# Nanobody design against HisIE

The target was the histidine biosynthesis bifunctional protein HisIE, possibly a single domain of it: MVVPVVVQDMHTKEVLIVAYANEEALLETFKRGEAVFYSTSRNELWHKGATSGDILAVIEVRVNCEQNSLLYLVQPQGQGACHTKNSDGSYRSSCYYRSINSAGELRLVQ

Starting nanobody, numbered sequentially along the chain: QVQLVESGGGLVQAGGSLRLSCAASGRTFSILYMGWFRQAPGKERESVAAISVENGKTHYADSVKGRFTISRDNSKNTVYLQMNSLKPEDTAVYYCAALSVGFSGGNILREYWGQGTQVTVSS

Backbone model:
């Protein structure tokens, strides 16, 4: 069983990414104080930023009212939560950097 | 499953001390927090103290700050409540509790409770 995890910057309140956790991923997150997810595509634990250095320090974990989803309030420790870059070469703070407009186009939010 | 067994309760004079112990067994690897609650006759159960298993951070009720200390021995899966400067108002049944990760039954978390140990503080 996996549950969705919303990841939010504790300071800016920006939603950064959505990922998934199984029981082991959640236990490992508490153990490390850093976000650990479960990759459903790779069927393995995913320690976010372990190789890149873009660790997400987990400050608080919340559960929703029905206990079927999680919220991680995080402080990013590296270049950003998203590995994609803006045109100026800076990393995007959030993977939610595009919106869908009425013409069916993807437009940058920031 | 997690099982919790309290010990160390008893009768003590006001101003005295007691040390409660709570031993956890079963799926102890899944425990996130352990803590103590108390319930006096005719009153609602109230939180006393809690400790995070992974980082040791503690929380205390205002009524016990400076008098009670929660600690844990991770190697024995045991938490302790050192109760100093006891008052008659501390008289209650003290319950150990654990908050655990448990994905069975469609929930993420499960609560486990001990049977309770009586603490009586005479004036």
């Amino acid at each position: 069983m996996v549950v969705p995890v919303v990841v939010q910057d504790m300071h800016t309140k920006e939603v950064l990414i959505v990922a998934y956790a199984n029981e082991e991923a959640l236990l490992e997150t508490f153990k490390r104080g850093e976000a650990v997810f479960y990759s459903t595509s790779r069927n393995e634990l995913w320690h976010k930023g372990a190789t890149s250095g873009d660790i997400l320090a987990v400050i608080e974990v919340r559960v929703n009212c029905e206990q079927n989803s999680l919220l991680y309030l995080v402080q990013p420790q590296g270049q950003g939560a998203c590995h994609t870059k803006n045109s100026d070469g800076s990393y995007r703070s959030s993977c939610y950097y595009r919106s869908i407009n009425s013409a069916g186009e993807l437009r940058l939010v920031q | 499953q997690v099982q919790l067994v309290e010990s160390g309760g008893g009768l003590v004079q006001a101003g005295g001390s007691l040390r409660l112990s709570c031993a956890a067994s079963g799926r102890t690897f899944s425990i996130l927090y352990m803590g103590w609650f108390r319930q006096a006759p005719g009153k609602e159960r109230e939180s006393v103290a809690a400790i995070s298993v992974e980082n040791g951070k503690t929380h205390y009720a205002d009524s016990v700050k400076g008098r009670f200390t929660i600690s844990r021995d991770n190697s024995k899966n045991t938490v302790y409540l050192q109760m100093n400067s006891l008052k008659p108002e501390d008289t209650a049944v003290y319950y150990c509790a654990a908050l655990s990760v448990g994905f069975s039954g469609g929930n993420i978390l499960r609560e486990y409770w001990g049977q309770g140990t009586q603490v009586t503080v005479s004036s």

All structures and binding outcomes here were computed, and none came from experiment.

## G106S and L109S

In the nanobody's CDR3, G106 grazed target E66 and Q67, while L109 packed against V63 and made a backbone hydrogen bond to Q67. Both became serine. Predicted affinity fell sharply, and no reliable pose emerged. Serine may have been too small and polar to cover V63, or the loop may have needed glycine's flexibility.

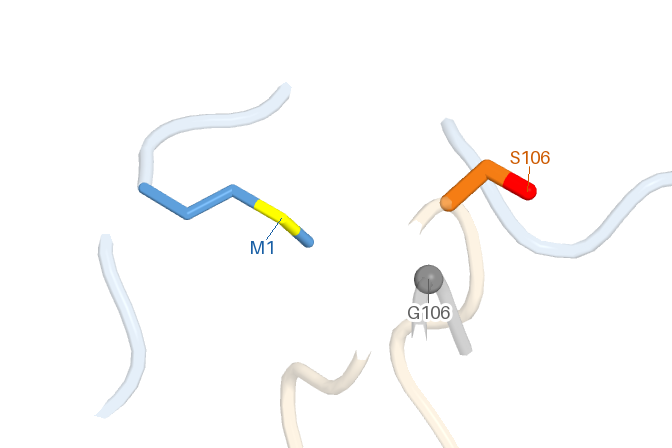
G106S is shown with target M1, with the old side chain gray, the new one orange and target residues blue. Only one of the repeated predictions is pictured each time, with dashes for its possible hydrogen bonds; the text follows the consensus of the predictions, so the two can differ.

## F29L and F103D

Binder F29, in CDR1, rested on the target's helical L27, and F103, in CDR3, lay against M1, V3, N22, E23 and L26. The calculation strongly disfavored this candidate and could not place it with confidence. Aspartate probably suited the site poorly, putting a negative charge beside hydrophobic side chains and the acidic E23.

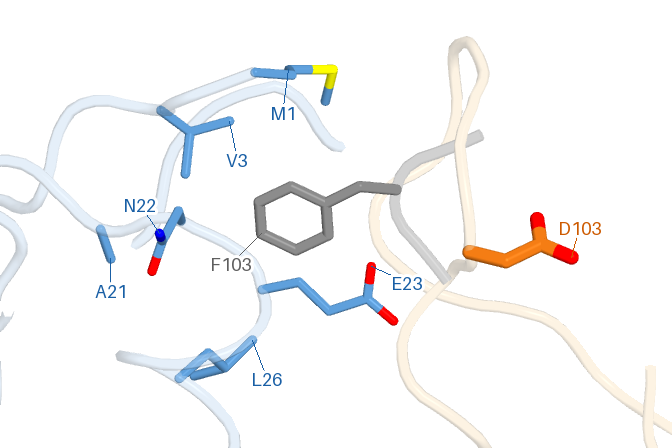
F103D, laid onto the earlier design's pose, is shown with target M1, V3, N22, E23 and L26.

## E54R and F103Y

This candidate reversed the charge of CDR2's E54, which packed against target F30, and added a hydroxyl to F103 in its site between M1 and L26. The pair was predicted to destabilize the complex greatly. Without a dependable pose, neither a crowded arginine nor a buried hydroxyl could be singled out.

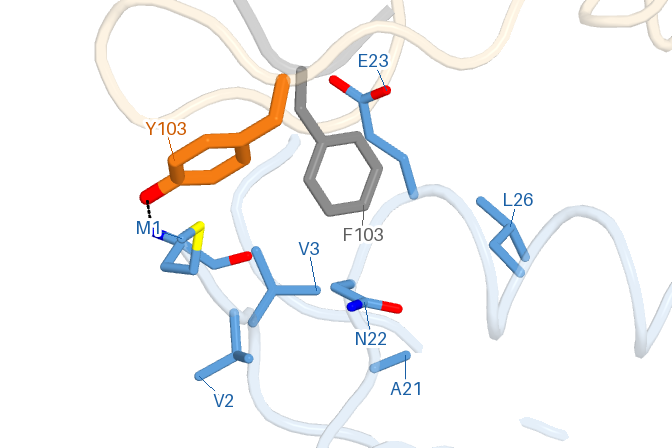
F103Y is shown with target M1, V3, N22, E23 and L26.

## R27I, F29W and F103Y

Binder R27, in CDR1, formed a salt bridge with target E23. It became isoleucine, while F29 on target L27 and F103 beside E23 both grew larger. Predicted affinity dropped steeply, leaving no trustworthy pose. Isoleucine could not form a salt bridge, and the bigger rings may have fitted the helix poorly.

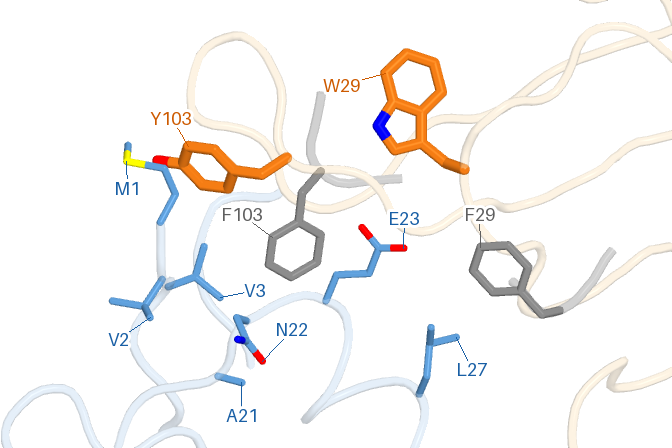
F103Y and F29W are shown with target M1, V3, N22, E23 and L27.

## R27I and F103I

Isoleucine replaced both binder residues, R27 and F103, each of which touched target E23. The candidate was heavily disfavored by the calculation, and its placement was uncertain. A short, branched side chain may have covered less than the ring at 103 had, but the charge at 27 was lost too.

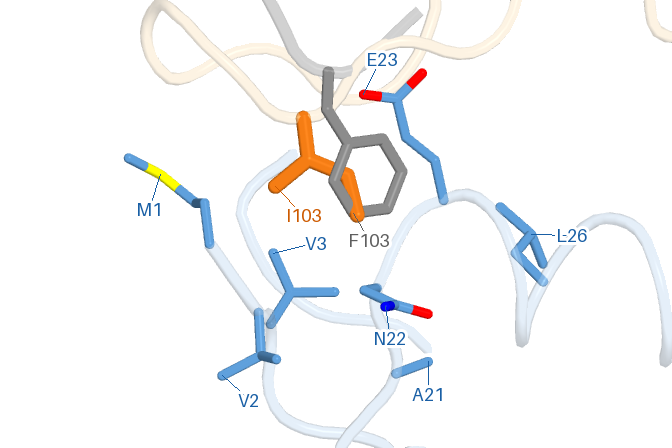
F103I is shown with target M1, V3, N22, E23 and L26.

## G102R and N107K

These changes added positive charge to CDR3, where G102 skimmed target E23 and N107 packed against Q67. Predicted affinity rose, and the candidate became the running best.

R102 still only skimmed E23, K107 stayed on Q67, and binder I108 lost its packing on V63 and a hydrogen bond to Q67. The contacts did not explain the gain, though longer-range attraction to target E23 and E66 was a possibility.

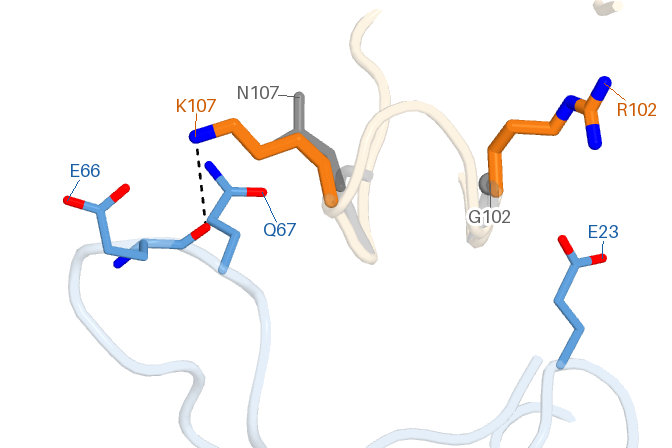
N107K and G102R are shown with target E23, E66 and Q67.

## E54A and N55R

In the running best, binder E54 packed against target F30 and K31, and its CDR2 neighbor N55 had no steady contact. Together the changes were predicted to stabilize the complex, and both were carried forward.

A54 touched F30 and K31 only lightly, while R55 hydrogen-bonded to the backbone of target R32. Binder Y33 gained packing on F30, and F29 lost target L27. Arginine plausibly suited the end of this helix, where backbone carbonyls tend to be exposed, though its effect was not separated from alanine's.

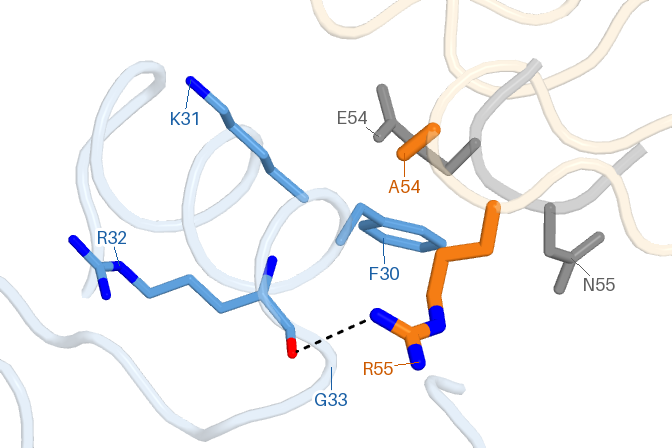
E54A and N55R are shown with target F30, K31, R32 and G33.

## A54S, V101Y and F103Y

Binder A54 brushed target F30 and K31, and V101, in CDR3, packed against E23, L26 and L27. F103 lay on M1, V3, N22 and E23, with a backbone hydrogen bond to the last. Predicted affinity fell far below the running best, and no credible pose was found. Two tyrosines may have overcrowded this face of the helix.

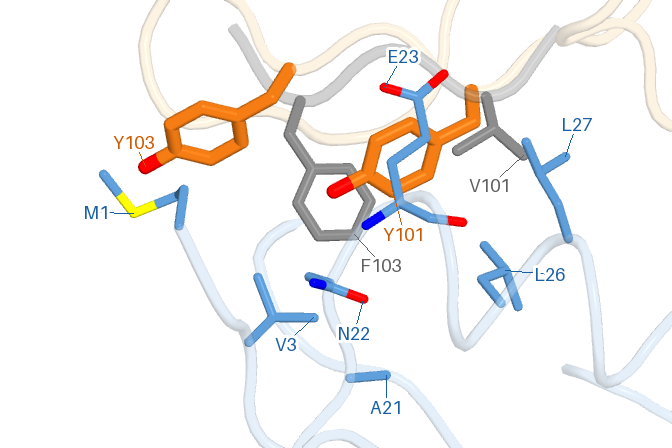
F103Y and V101Y are shown with target M1, V3, E23, L26 and L27.

## R27I, Y33I and I108Y

Binder R27 paired with target E23, and Y33, in CDR1, packed against F30. I108, in CDR3, nestled among V3, Q67, N68, S69 and L70, its backbone hydrogen-bonded to that of Q67. The calculation disfavored these changes by a wide margin and gave no reliable pose. Tyrosine may have been too large at 108, although either CDR1 change could have contributed.

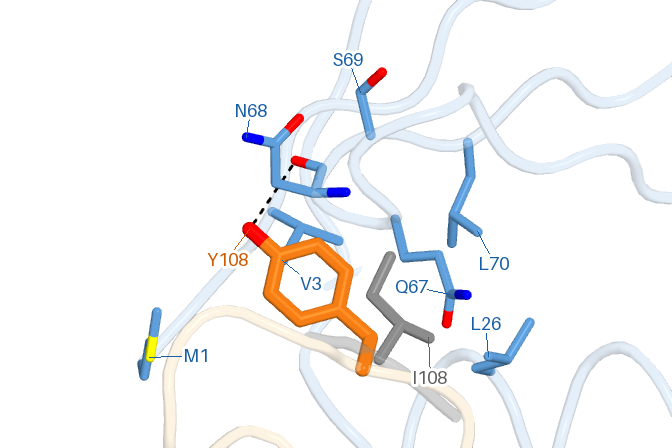
I108Y is shown with target V3, Q67, N68, S69 and L70.

## S30T, R55Q and R102E

Binder S30 grazed target L27, R55 hydrogen-bonded to the R32 backbone, and R102 grazed E23. Predicted affinity fell. T30 and E102 kept the same faint contacts, Q55 bonded instead to the backbone of target F30 and K31, and binder Y33 lost F30. Removing both arginines and placing an acid near E23 may have weakened electrostatic attraction.

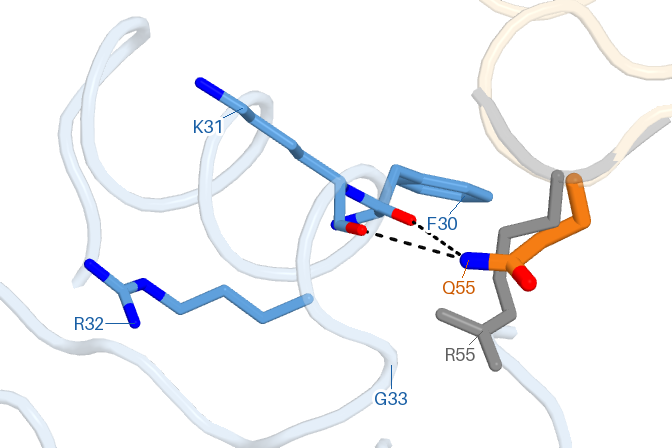
R55Q is shown with target F30, K31, R32 and G33.

## L32V and K107R

Binder L32, in CDR1, packed against target F30, and K107 against Q67. Predicted affinity held about steady, so the running best stood. Both replacements kept those partners, while binder V101 gained F30 and L109 gained V63. Preserving hydrophobicity at 32 and charge at 107 probably made these changes easy to accommodate.

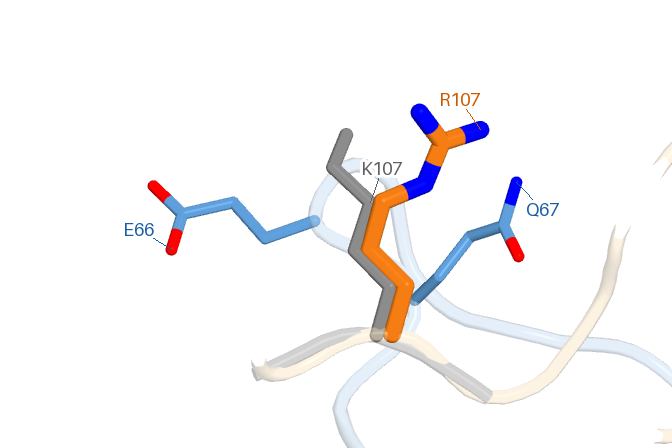
K107R is shown with target E66 and Q67.

## L32V, S52Q and L109F

Binder L32 lay on target F30, S52 in CDR2 had no steady partner, and L109 by now only brushed V63 and Q67. The calculation favored this candidate, which became the running best.

F109 packed against target L26, F30, V63 and L70 and made a backbone hydrogen bond to Q67. V32 kept F30, and Q52 grazed it. Binder F29 regained L27, and R55 added packing on target K31 and R32. The likeliest source of the gain was the new ring filling a hydrophobic patch between helix and strands, though it was never tried alone.

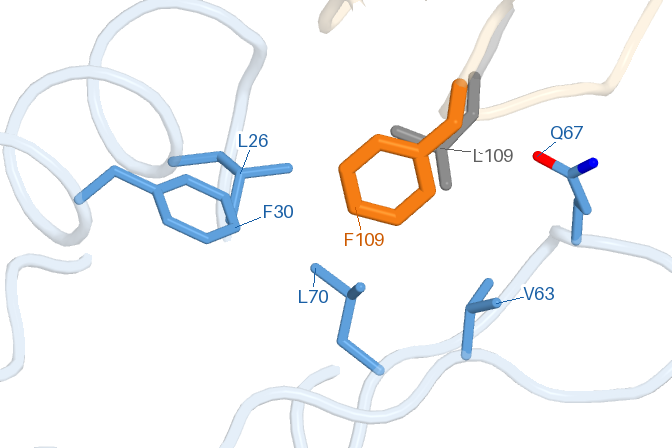
L109F is shown with target L26, F30, V63, Q67 and L70.

## R27H, F29A and Y33H

These CDR1 changes replaced R27, salt-bridged to target E23, along with F29 on L27 and Y33 on F30. Predicted affinity was essentially unchanged, and the running best was kept. H27 had no steady contact, A29 hardly reached target L27, and H33 still packed against F30. The salt bridge and the ring at 29 thus appeared dispensable in this design.

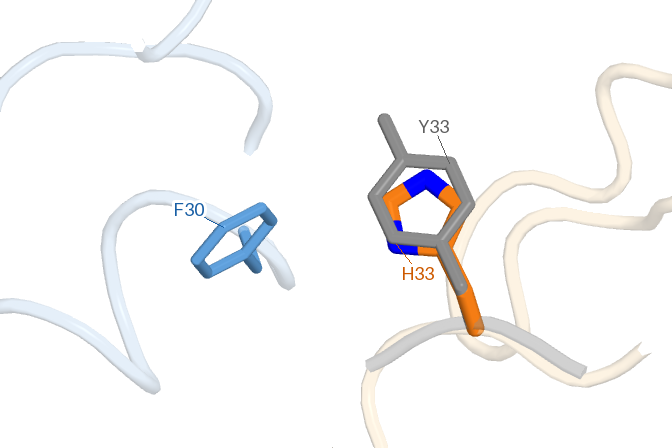
Y33H is shown with target F30.

## V53I and K57N

In CDR2, V53 had no lasting target contact, and K57 just reached the target's strand residue I59. The calculation showed no real preference, and neither change was retained. Neither I53 nor N57 made a steady contact, suggesting that both sat outside the core of the interface.

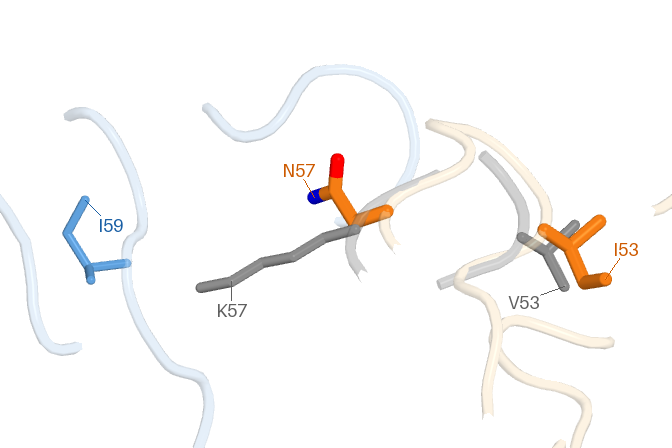
K57N and V53I are shown with target I59.

## Y33H, Q52Y and R55Y

Binder Y33 packed against target F30, which Q52 grazed. R55 lay along target K31, R32 and G33, hydrogen-bonded to the R32 backbone. The changes were predicted to destabilize the complex.

H33 and Y52 made no steady contact, and binder V101 lost E23. Y55 packed against and hydrogen-bonded to target R32 and G33 but no longer covered K31. Since H33 had been tolerated earlier, the tyrosines were the likelier cause, perhaps through their bulk or the lost charge at 55.

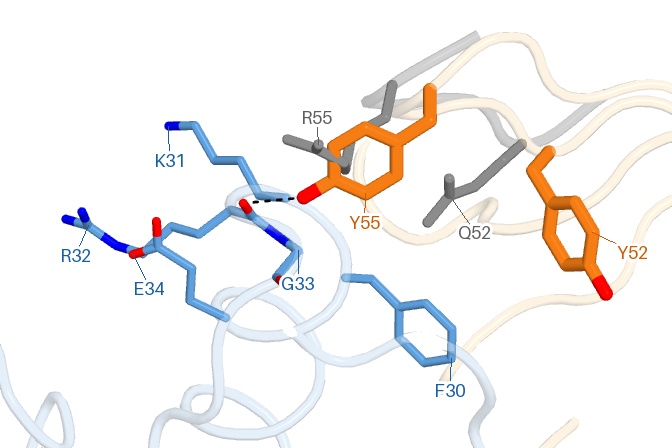
R55Y and Q52Y are shown with target F30, K31, R32 and G33.

## F103L and I108L

Leucine replaced binder F103, which spanned target M1, V3, N22, E23 and L26, and I108, which sat between V3 and the stretch from Q67 to L70. Predicted affinity declined.

L103 lost V3, L26 and the backbone hydrogen bond to E23. L108 kept its packing and added V63, but of its hydrogen bonds to Q67 only the one between backbones remained. The smaller side chain at 103 probably left its site underfilled.

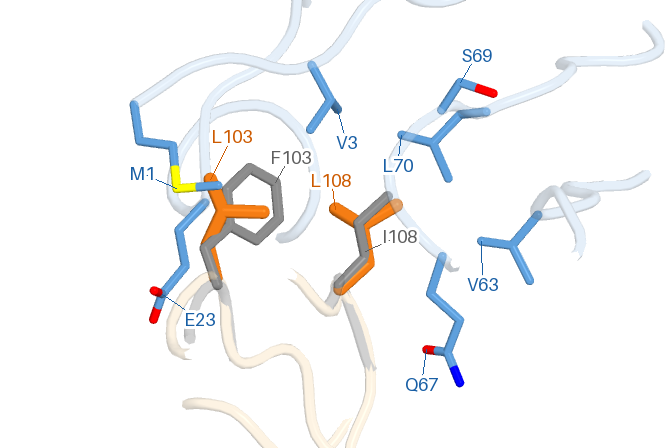
I108L and F103L are shown with target M1, V3, E23, V63, Q67 and L70.

## S30V and F103W

Binder S30 lightly touched target L27, and F103 occupied its site between M1 and L26. This candidate was disfavored by the calculation.

V30 packed against target L27. W103 kept the same packing partners but traded the hydrogen bond to E23 for one to the M1 backbone. Elsewhere, binder F29 lost L27, V101 lost F30 and I108 lost S69. The added bulk may have nudged both loops out of place.

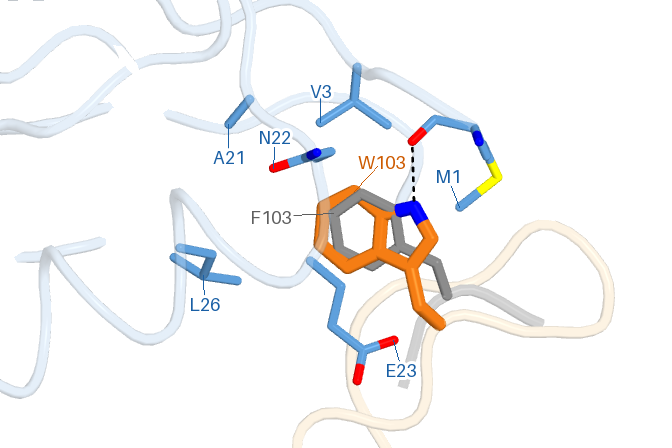
F103W is shown with target M1, V3, N22, E23 and L26.

## What the predictions favor on HisIE

The best design overall carried L32V, S52Q, E54A, N55R, G102R, N107K and L109F. It had a confidently modelled interface and far higher predicted affinity than the start.

Final sequence: QVQLVESGGGLVQAGGSLRLSCAASGRTFSIVYMGWFRQAPGKERESVAAIQVARGKTHYADSVKGRFTISRDNSKNTVYLQMNSLKPEDTAVYYCAALSVRFSGGKIFREYWGQGTQVTVSS

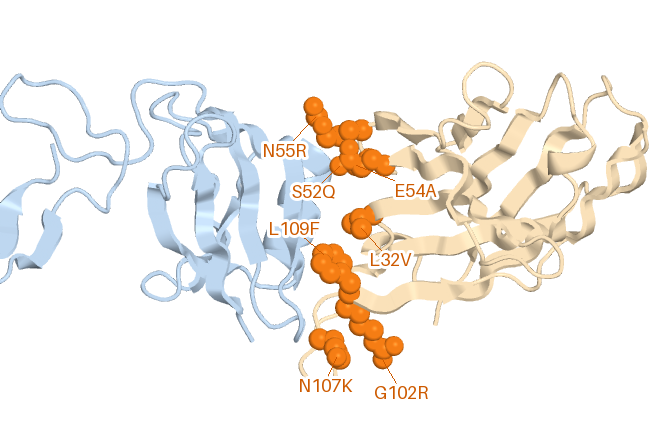
The final complex is shown with the target pale blue, the binder pale orange and side chains that differ from the start as orange spheres.

The predictions favored a closely fitted, hydrophobic CDR3. Binder V101 lay along the target helix from E23 to F30, F103 covered M1, V3 and L26, and I108 sat by V3 and L70 while pairing with the Q67 backbone. Phenylalanine at 109 bridged L26, F30, V63 and L70.

Around that core, the calculation favored designs with a small residue at binder 54, arginine at 55 reaching the target R32 backbone, and positive charge at 102 and 107. Binder 32 accepted leucine or valine against target F30, and positions 27, 29, 33, 53 and 57 tolerated some substitution.

The predictions argued most consistently against replacing F103, since every candidate that did so was disfavored, whether it used aspartate, tyrosine, isoleucine, leucine or tryptophan. They also cautioned against tyrosine at 101 or 108, serine at 106 or 109, isoleucine at 27 and acidic side chains near target E23. Each of these changes came with others, so its individual cost remained an inference.